The site on this target mixes nonpolar side chains with charged ones and exposed backbone, so a binder must cover greasy surface without leaving polar groups unpaired. The target is a long-chain-fatty-acid–CoA ligase from Streptomyces ipomoeae, possibly just one domain of it, and the binder is an antibody Fv. All structures and effects described here are model predictions, and none has been tested at the bench.

Target sequence: MVEGYPMAPLEIEQAIAAHPDVAAALVFGVPDADTGERAIALVEPEPGRRIDPAALLDHLSGRLGAYKHPSEIAVVEKLPVLSSGKLGRQRLAAEYTSSHTG

Starting design: VH: EVQLVESGGGLVQPDGSLRLSCAVSGYTFSKGGYYNWIRQTPGKGLEWVASVLGETIKNYNPSVKGRITISRDGSKNTFYLQMNSLRAEDTAVYYCAKRVSGRRGYALDVWGQGTLVTVSS VL: DIQLTQSPSSLSASVGDRVTITCRASKSIRFGSNNKLNWYQQKPGRAPKLLIYAASNLGSGVPSRFSGSGSGTDFTLTISSLQPEDFATYYCQQYYFLPYTFGQGTKVEIK

Binder residues carry HC or LC for heavy or light chain, and all others belong to the target. Numbering runs sequentially along each chain rather than following an antibody scheme. Each trial is compared with the reference, the best design up to that point.

At the start, CDR-H2 lies against target L42, V76, E77, L92 and E95, while CDR-L1 and CDR-L3 cover the stretch from R50 to L57 along with I73 and V75.

## Trial 1: HC 59 and 102

The HC receives N to G at position 59 and G to N at position 102. HC N59, in CDR-H2, hydrogen-bonds to the backbone of E77, and HC G102, in CDR-H3, grazes S99 and H100.

The pair is predicted to be very harmful, and no reliable pose emerges. Losing the hydrogen bond or crowding a glycine position could each be responsible.

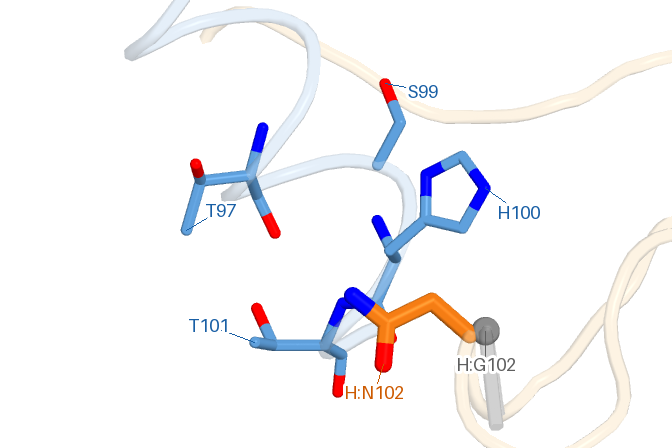
HC G102N, laid onto the earlier pose near T97, S99, H100 and T101, with the old side chain in gray, the new one in orange and target residues in blue. Each close-up shows one of several predicted models, with close polar atoms joined by dashes; the text goes by what most predictions agree on, which may be fewer bonds.

## Trial 2: HC 60

The mutation is Y to R at position 60 in CDR-H2, where the tyrosine's backbone hydrogen-bonds to E77.

This is predicted to be helpful, and the variant becomes the reference. HC R60 keeps the backbone bond and adds a salt bridge with E77, so charge pairing with this loop glutamate probably explains the gain.

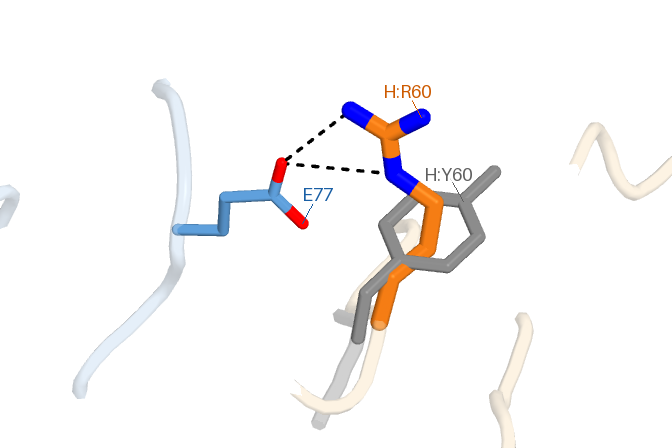
HC Y60R beside target E77.

## Trial 3: HC 53 and 57

CDR-H2 takes L to F at position 53 and I to Y at position 57. HC L53 rests on Y96 and S99, and HC I57 on L42 and L92.

Together they are predicted to be harmful and are dropped. HC F53 meets E95 and Y96, HC Y57 meets L42 and V76, and LC L98 loses V76. The rings may displace existing packing, though neither can be blamed alone.

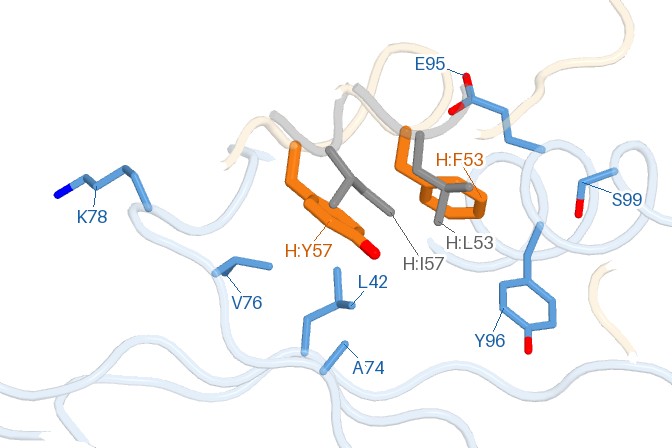
HC I57Y and HC L53F among target L42, V76, E95, Y96 and S99.

## Trial 4: HC 54

Here CDR-H2 changes from G to L at position 54. The glycine only brushes E95 and S99.

The leucine is predicted to be helpful and joins the reference. It lies against E95, while HC I57 trades L92 for V76 and P80, and HC R99 gains a hydrogen bond to S99. HC L53 loses Y96, and HC T56 its bond to E95. Filling the space beside the target helix plausibly outweighs those losses.

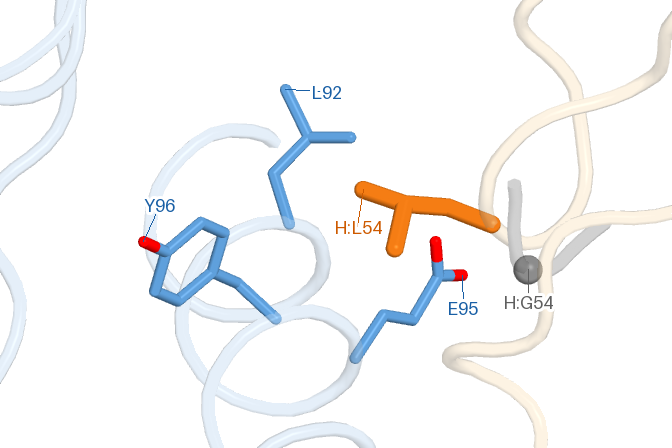
HC G54L with target L92, E95 and Y96.

## Trial 5: HC 60 and LC 97

This trial combines R to Y at position 60 of the HC with F to N at position 97 of the LC. HC R60 holds E77 by a backbone bond and a salt bridge, and LC F97, in CDR-L3, lies on R50 and D52.

The combination is predicted to be helpful, and both mutations carry forward. HC Y60 retains only the backbone bond, while LC N97 hydrogen-bonds to the backbone of I51 and touches V75. The pose shifts, bringing HC L53 onto L92 and E95 and HC L54 onto R91, and relieving a like-charge approach between HC E55 and E95.

An amide may suit this polar loop better than a ring. Since arginine beat tyrosine in trial 2, the asparagine is the likelier cause, but it is never tested alone.

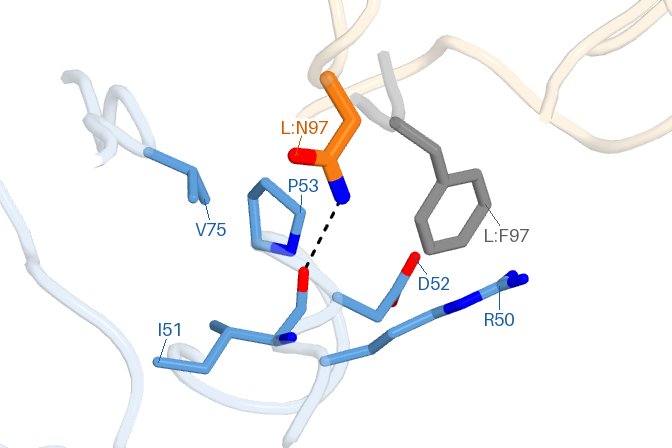
LC F97N with target R50, I51, D52, P53 and V75.

## Trial 6: HC 100

In CDR-H3, the mutation is V to Q at position 100. The valine's backbone hydrogen-bonds to S98, and the residue nestles against S99, H100 and T101.

Glutamine is predicted to be harmless but no better, so the reference stands. The backbone bond survives and the packing goes, suggesting that the main chain matters more here.

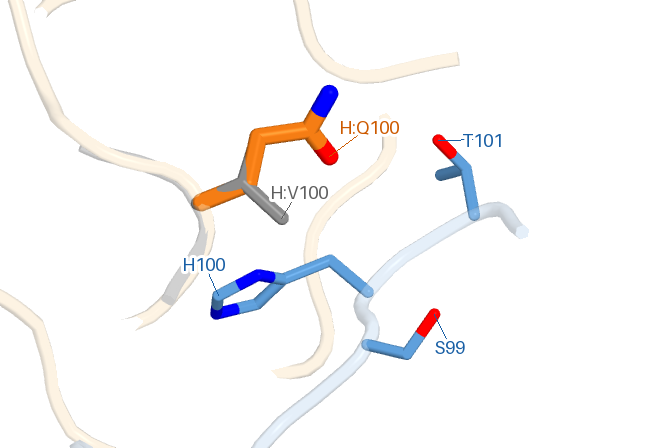
HC V100Q near target S99, H100 and T101.

## Trial 7: HC 101

The CDR-H3 mutation S to H at position 101 replaces a serine that sits against S98.

It is predicted to be harmful and is not kept. The histidine finds no lasting partner, and the pose shifts. HC L53 leaves L92 and E95, and HC L54 swaps R91 for Y96, although HC Y106 reaches E72 and A74. The ring may be too bulky for the loop's previous placement.

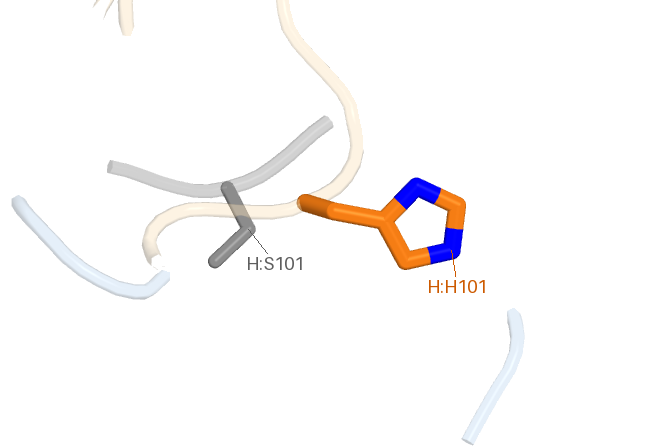
HC S101H, with the old binder laid onto the new pose and no target residue close enough to draw.

## Trial 8: HC 34 and 104

The HC takes Y to H at position 34, in CDR-H1, and R to N at position 104, in CDR-H3. HC Y34 skims E95, and HC R104 has no persistent target contact.

This pair is predicted to be harmful and is set aside. Neither new residue engages the target. HC R99 gains packing on Y96 but loses its salt bridge with E95, and HC G102 loses its backbone bond to Y96. The effect seems indirect and could stem from either mutation.

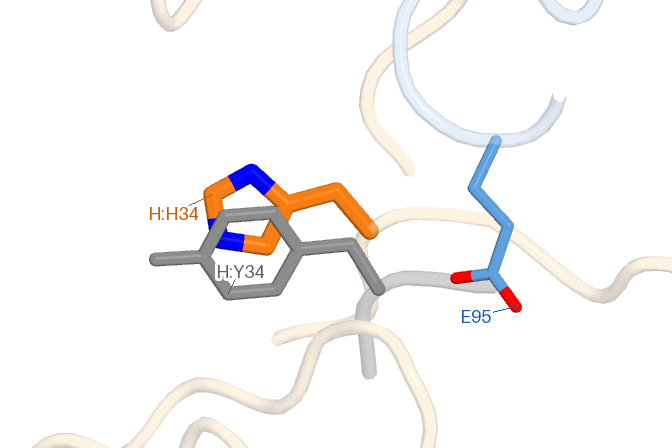
HC Y34H beside target E95.

## Trial 9: HC 55

CDR-H2 changes from E to I at position 55, where the glutamate forms a salt bridge with R91.

The swap is predicted to be harmless, with no gain to carry forward. Isoleucine makes no stable contact, and HC V100 slips off T101. The salt bridge apparently contributes little, as is common for charge pairs exposed to water.

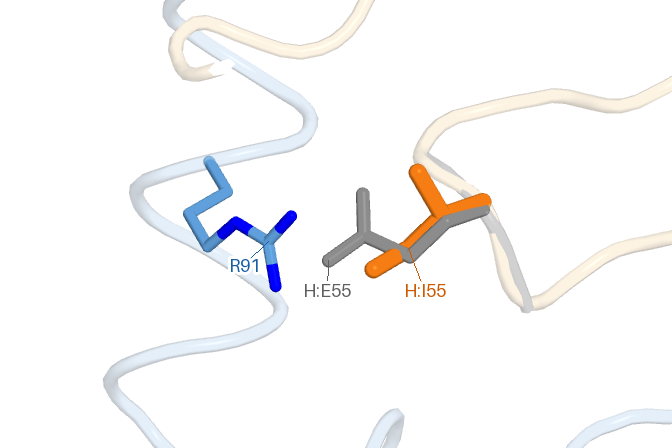
HC E55I beside target R91.

## Trial 10: HC 59

The mutation is N to H at position 59 in CDR-H2, where asparagine hydrogen-bonds to the backbone of E77.

Histidine is predicted to be very harmful and is discarded. It keeps that bond and adds packing on V76 and E77, and HC Y106 bonds to E72. However, HC L53 loses L92 and E95, and HC L54 loses R91. The larger ring may lever CDR-H2 off the helix, though the contacts hardly explain so large a drop.

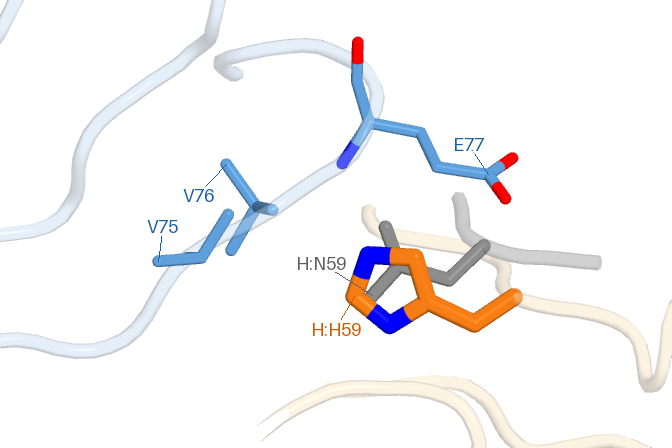
HC N59H with target V75, V76 and E77.

## Trial 11: HC 54

This trial makes L to Y at position 54 in CDR-H2. The leucine lies across R91 and L92.

Tyrosine is predicted to be harmless, and leucine stays in the reference. The ring covers the same residues plus G88, while HC E55 loses R91 and HC V100 loses T101. With trial 4, this suggests that the position benefits from bulk without demanding one shape.

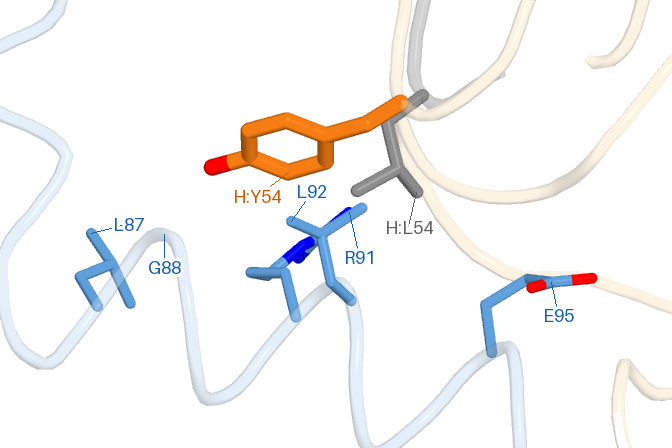
HC L54Y with target L87, G88, R91, L92 and E95.

## Trial 12: LC 60 and 100

The LC receives S to V at position 60, in CDR-L2, and Y to W at position 100, in CDR-L3. LC S60 has no regular target contact, and LC Y100 only grazes V75.

These mutations are predicted to be very harmful and are not retained. Neither new residue holds the target. Despite some new HC contacts, HC L53 loses L92, HC R99 its salt bridge with E95, and HC V100 its bond to S98. Tryptophan might disturb how the two chains meet, but its effect is not isolated.

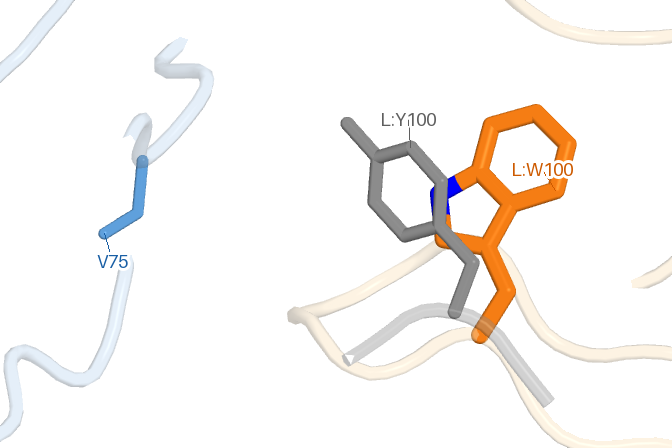
LC Y100W near target V75.

## Trial 13: HC 34

The mutation is Y to V at position 34 in CDR-H1, where tyrosine lightly touches E95.

Valine is predicted to be harmful, so tyrosine remains. HC V34 makes no lasting contact, HC R72 replaces HC R99 as the salt-bridge partner of E95, and HC R103 lets go of Y96. Both variants at this position lose the HC R99 bridge, suggesting that the tyrosine helps position CDR-H3.

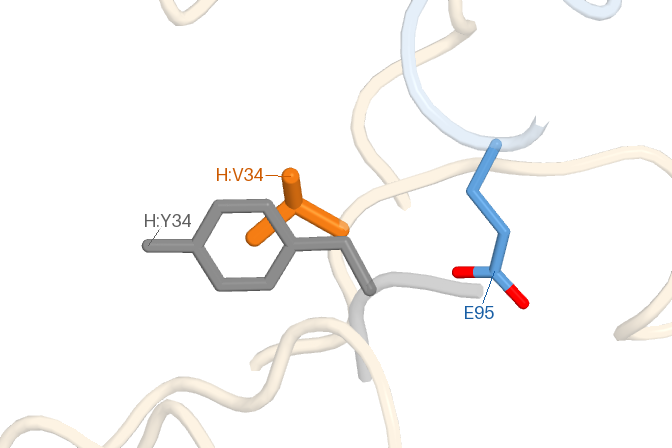
HC Y34V beside target E95.

## Trial 14: LC 36

CDR-L1 changes from K to Y at position 36. The lysine makes only marginal contact with E72.

The mutation is predicted to be very harmful and is dropped, with the model unable to settle on a pose. So faint a contact does not explain this, though lost charge attraction or a crowded loop might.

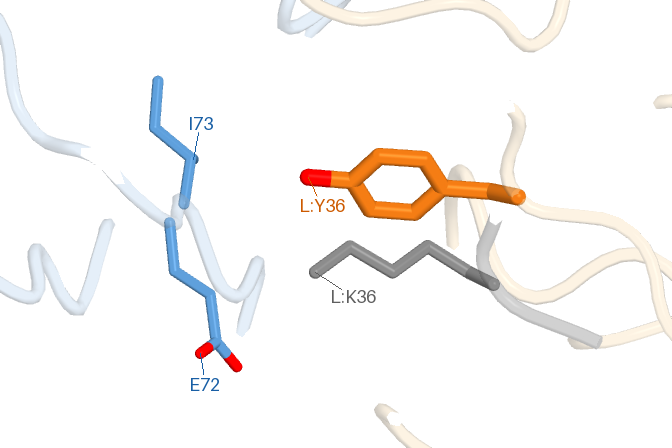
LC K36Y near target E72 and I73.

## Trial 15: HC 103

In CDR-H3, the mutation is R to F at position 103. The arginine lies on Y96 and T97, shares a backbone hydrogen bond with Y96, and sits near the like-charged R38.

Phenylalanine is predicted to be harmful and is not adopted. It has no stable target contact, and HC L53, HC R99 and HC V100 lose their links to L92, E95 and S98 respectively. HC R99 bonds to the Y96 backbone instead, and HC Y106 touches A74. The arginine's hold on the helix end probably outweighs any repulsion.

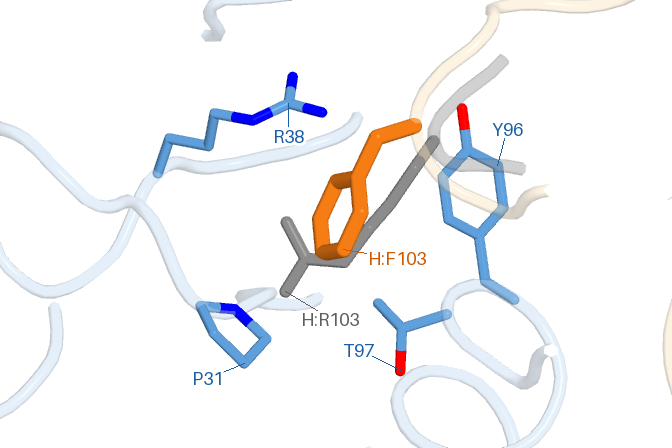
HC R103F with target P31, R38, Y96 and T97.

## Trial 16: LC 31

CDR-L1 takes F to L at position 31. The phenylalanine covers P53, A54, L57, S71, E72 and I73.

Leucine is predicted to be harmless without improving on the reference. It keeps all of these contacts except S71, so the patch seems to need a sizeable nonpolar group, aromatic or not.

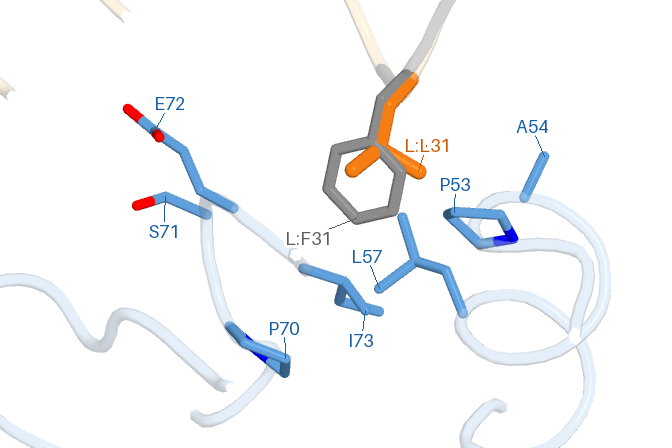
LC F31L with target P53, A54, L57, S71, E72 and I73.

## What the predictions favor

The best design comes from trial 5 and is predicted to be a large improvement on the start, with a confidently modelled interface. It differs by G to L at position 54 of the HC and F to N at position 97 of the LC.

Final design: VH: EVQLVESGGGLVQPDGSLRLSCAVSGYTFSKGGYYNWIRQTPGKGLEWVASVLLETIKNYNPSVKGRITISRDGSKNTFYLQMNSLRAEDTAVYYCAKRVSGRRGYALDVWGQGTLVTVSS VL: DIQLTQSPSSLSASVGDRVTITCRASKSIRFGSNNKLNWYQQKPGRAPKLLIYAASNLGSGVPSRFSGSGSGTDFTLTISSLQPEDFATYYCQQYYNLPYTFGQGTKVEIK

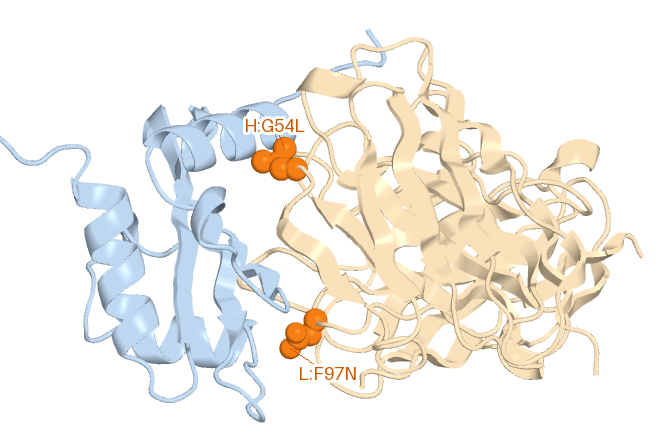
The whole final complex, with the target in pale blue, the binder in pale orange and side chains that differ from the start as orange spheres.

The predictions favor nonpolar cover in three places. HC L53 and a leucine or tyrosine at HC 54 lie on the R91–E95 helix, HC I57 and LC L98 meet V76, and phenylalanine or leucine at LC 31 covers P53, A54, L57 and I73.

Exposed target backbone appears to suit compact amides, with HC N59 at E77 and, less certainly, LC N97 at I51. CDR-H3 follows Y96 to S98 through main-chain bonds, and does best with HC G102 and HC R103 retained and a small residue at HC 101. Among charges, the predictions favor HC R99 opposite E95 and positive charge near E77, supplied by HC K65, while the pairing with R91 looks dispensable.

They disfavor rings at HC 59, 101 and 103, and at HC 53 and 57 together. They also argue against replacing HC Y34 or LC K36, which seem to matter despite scarcely touching the target.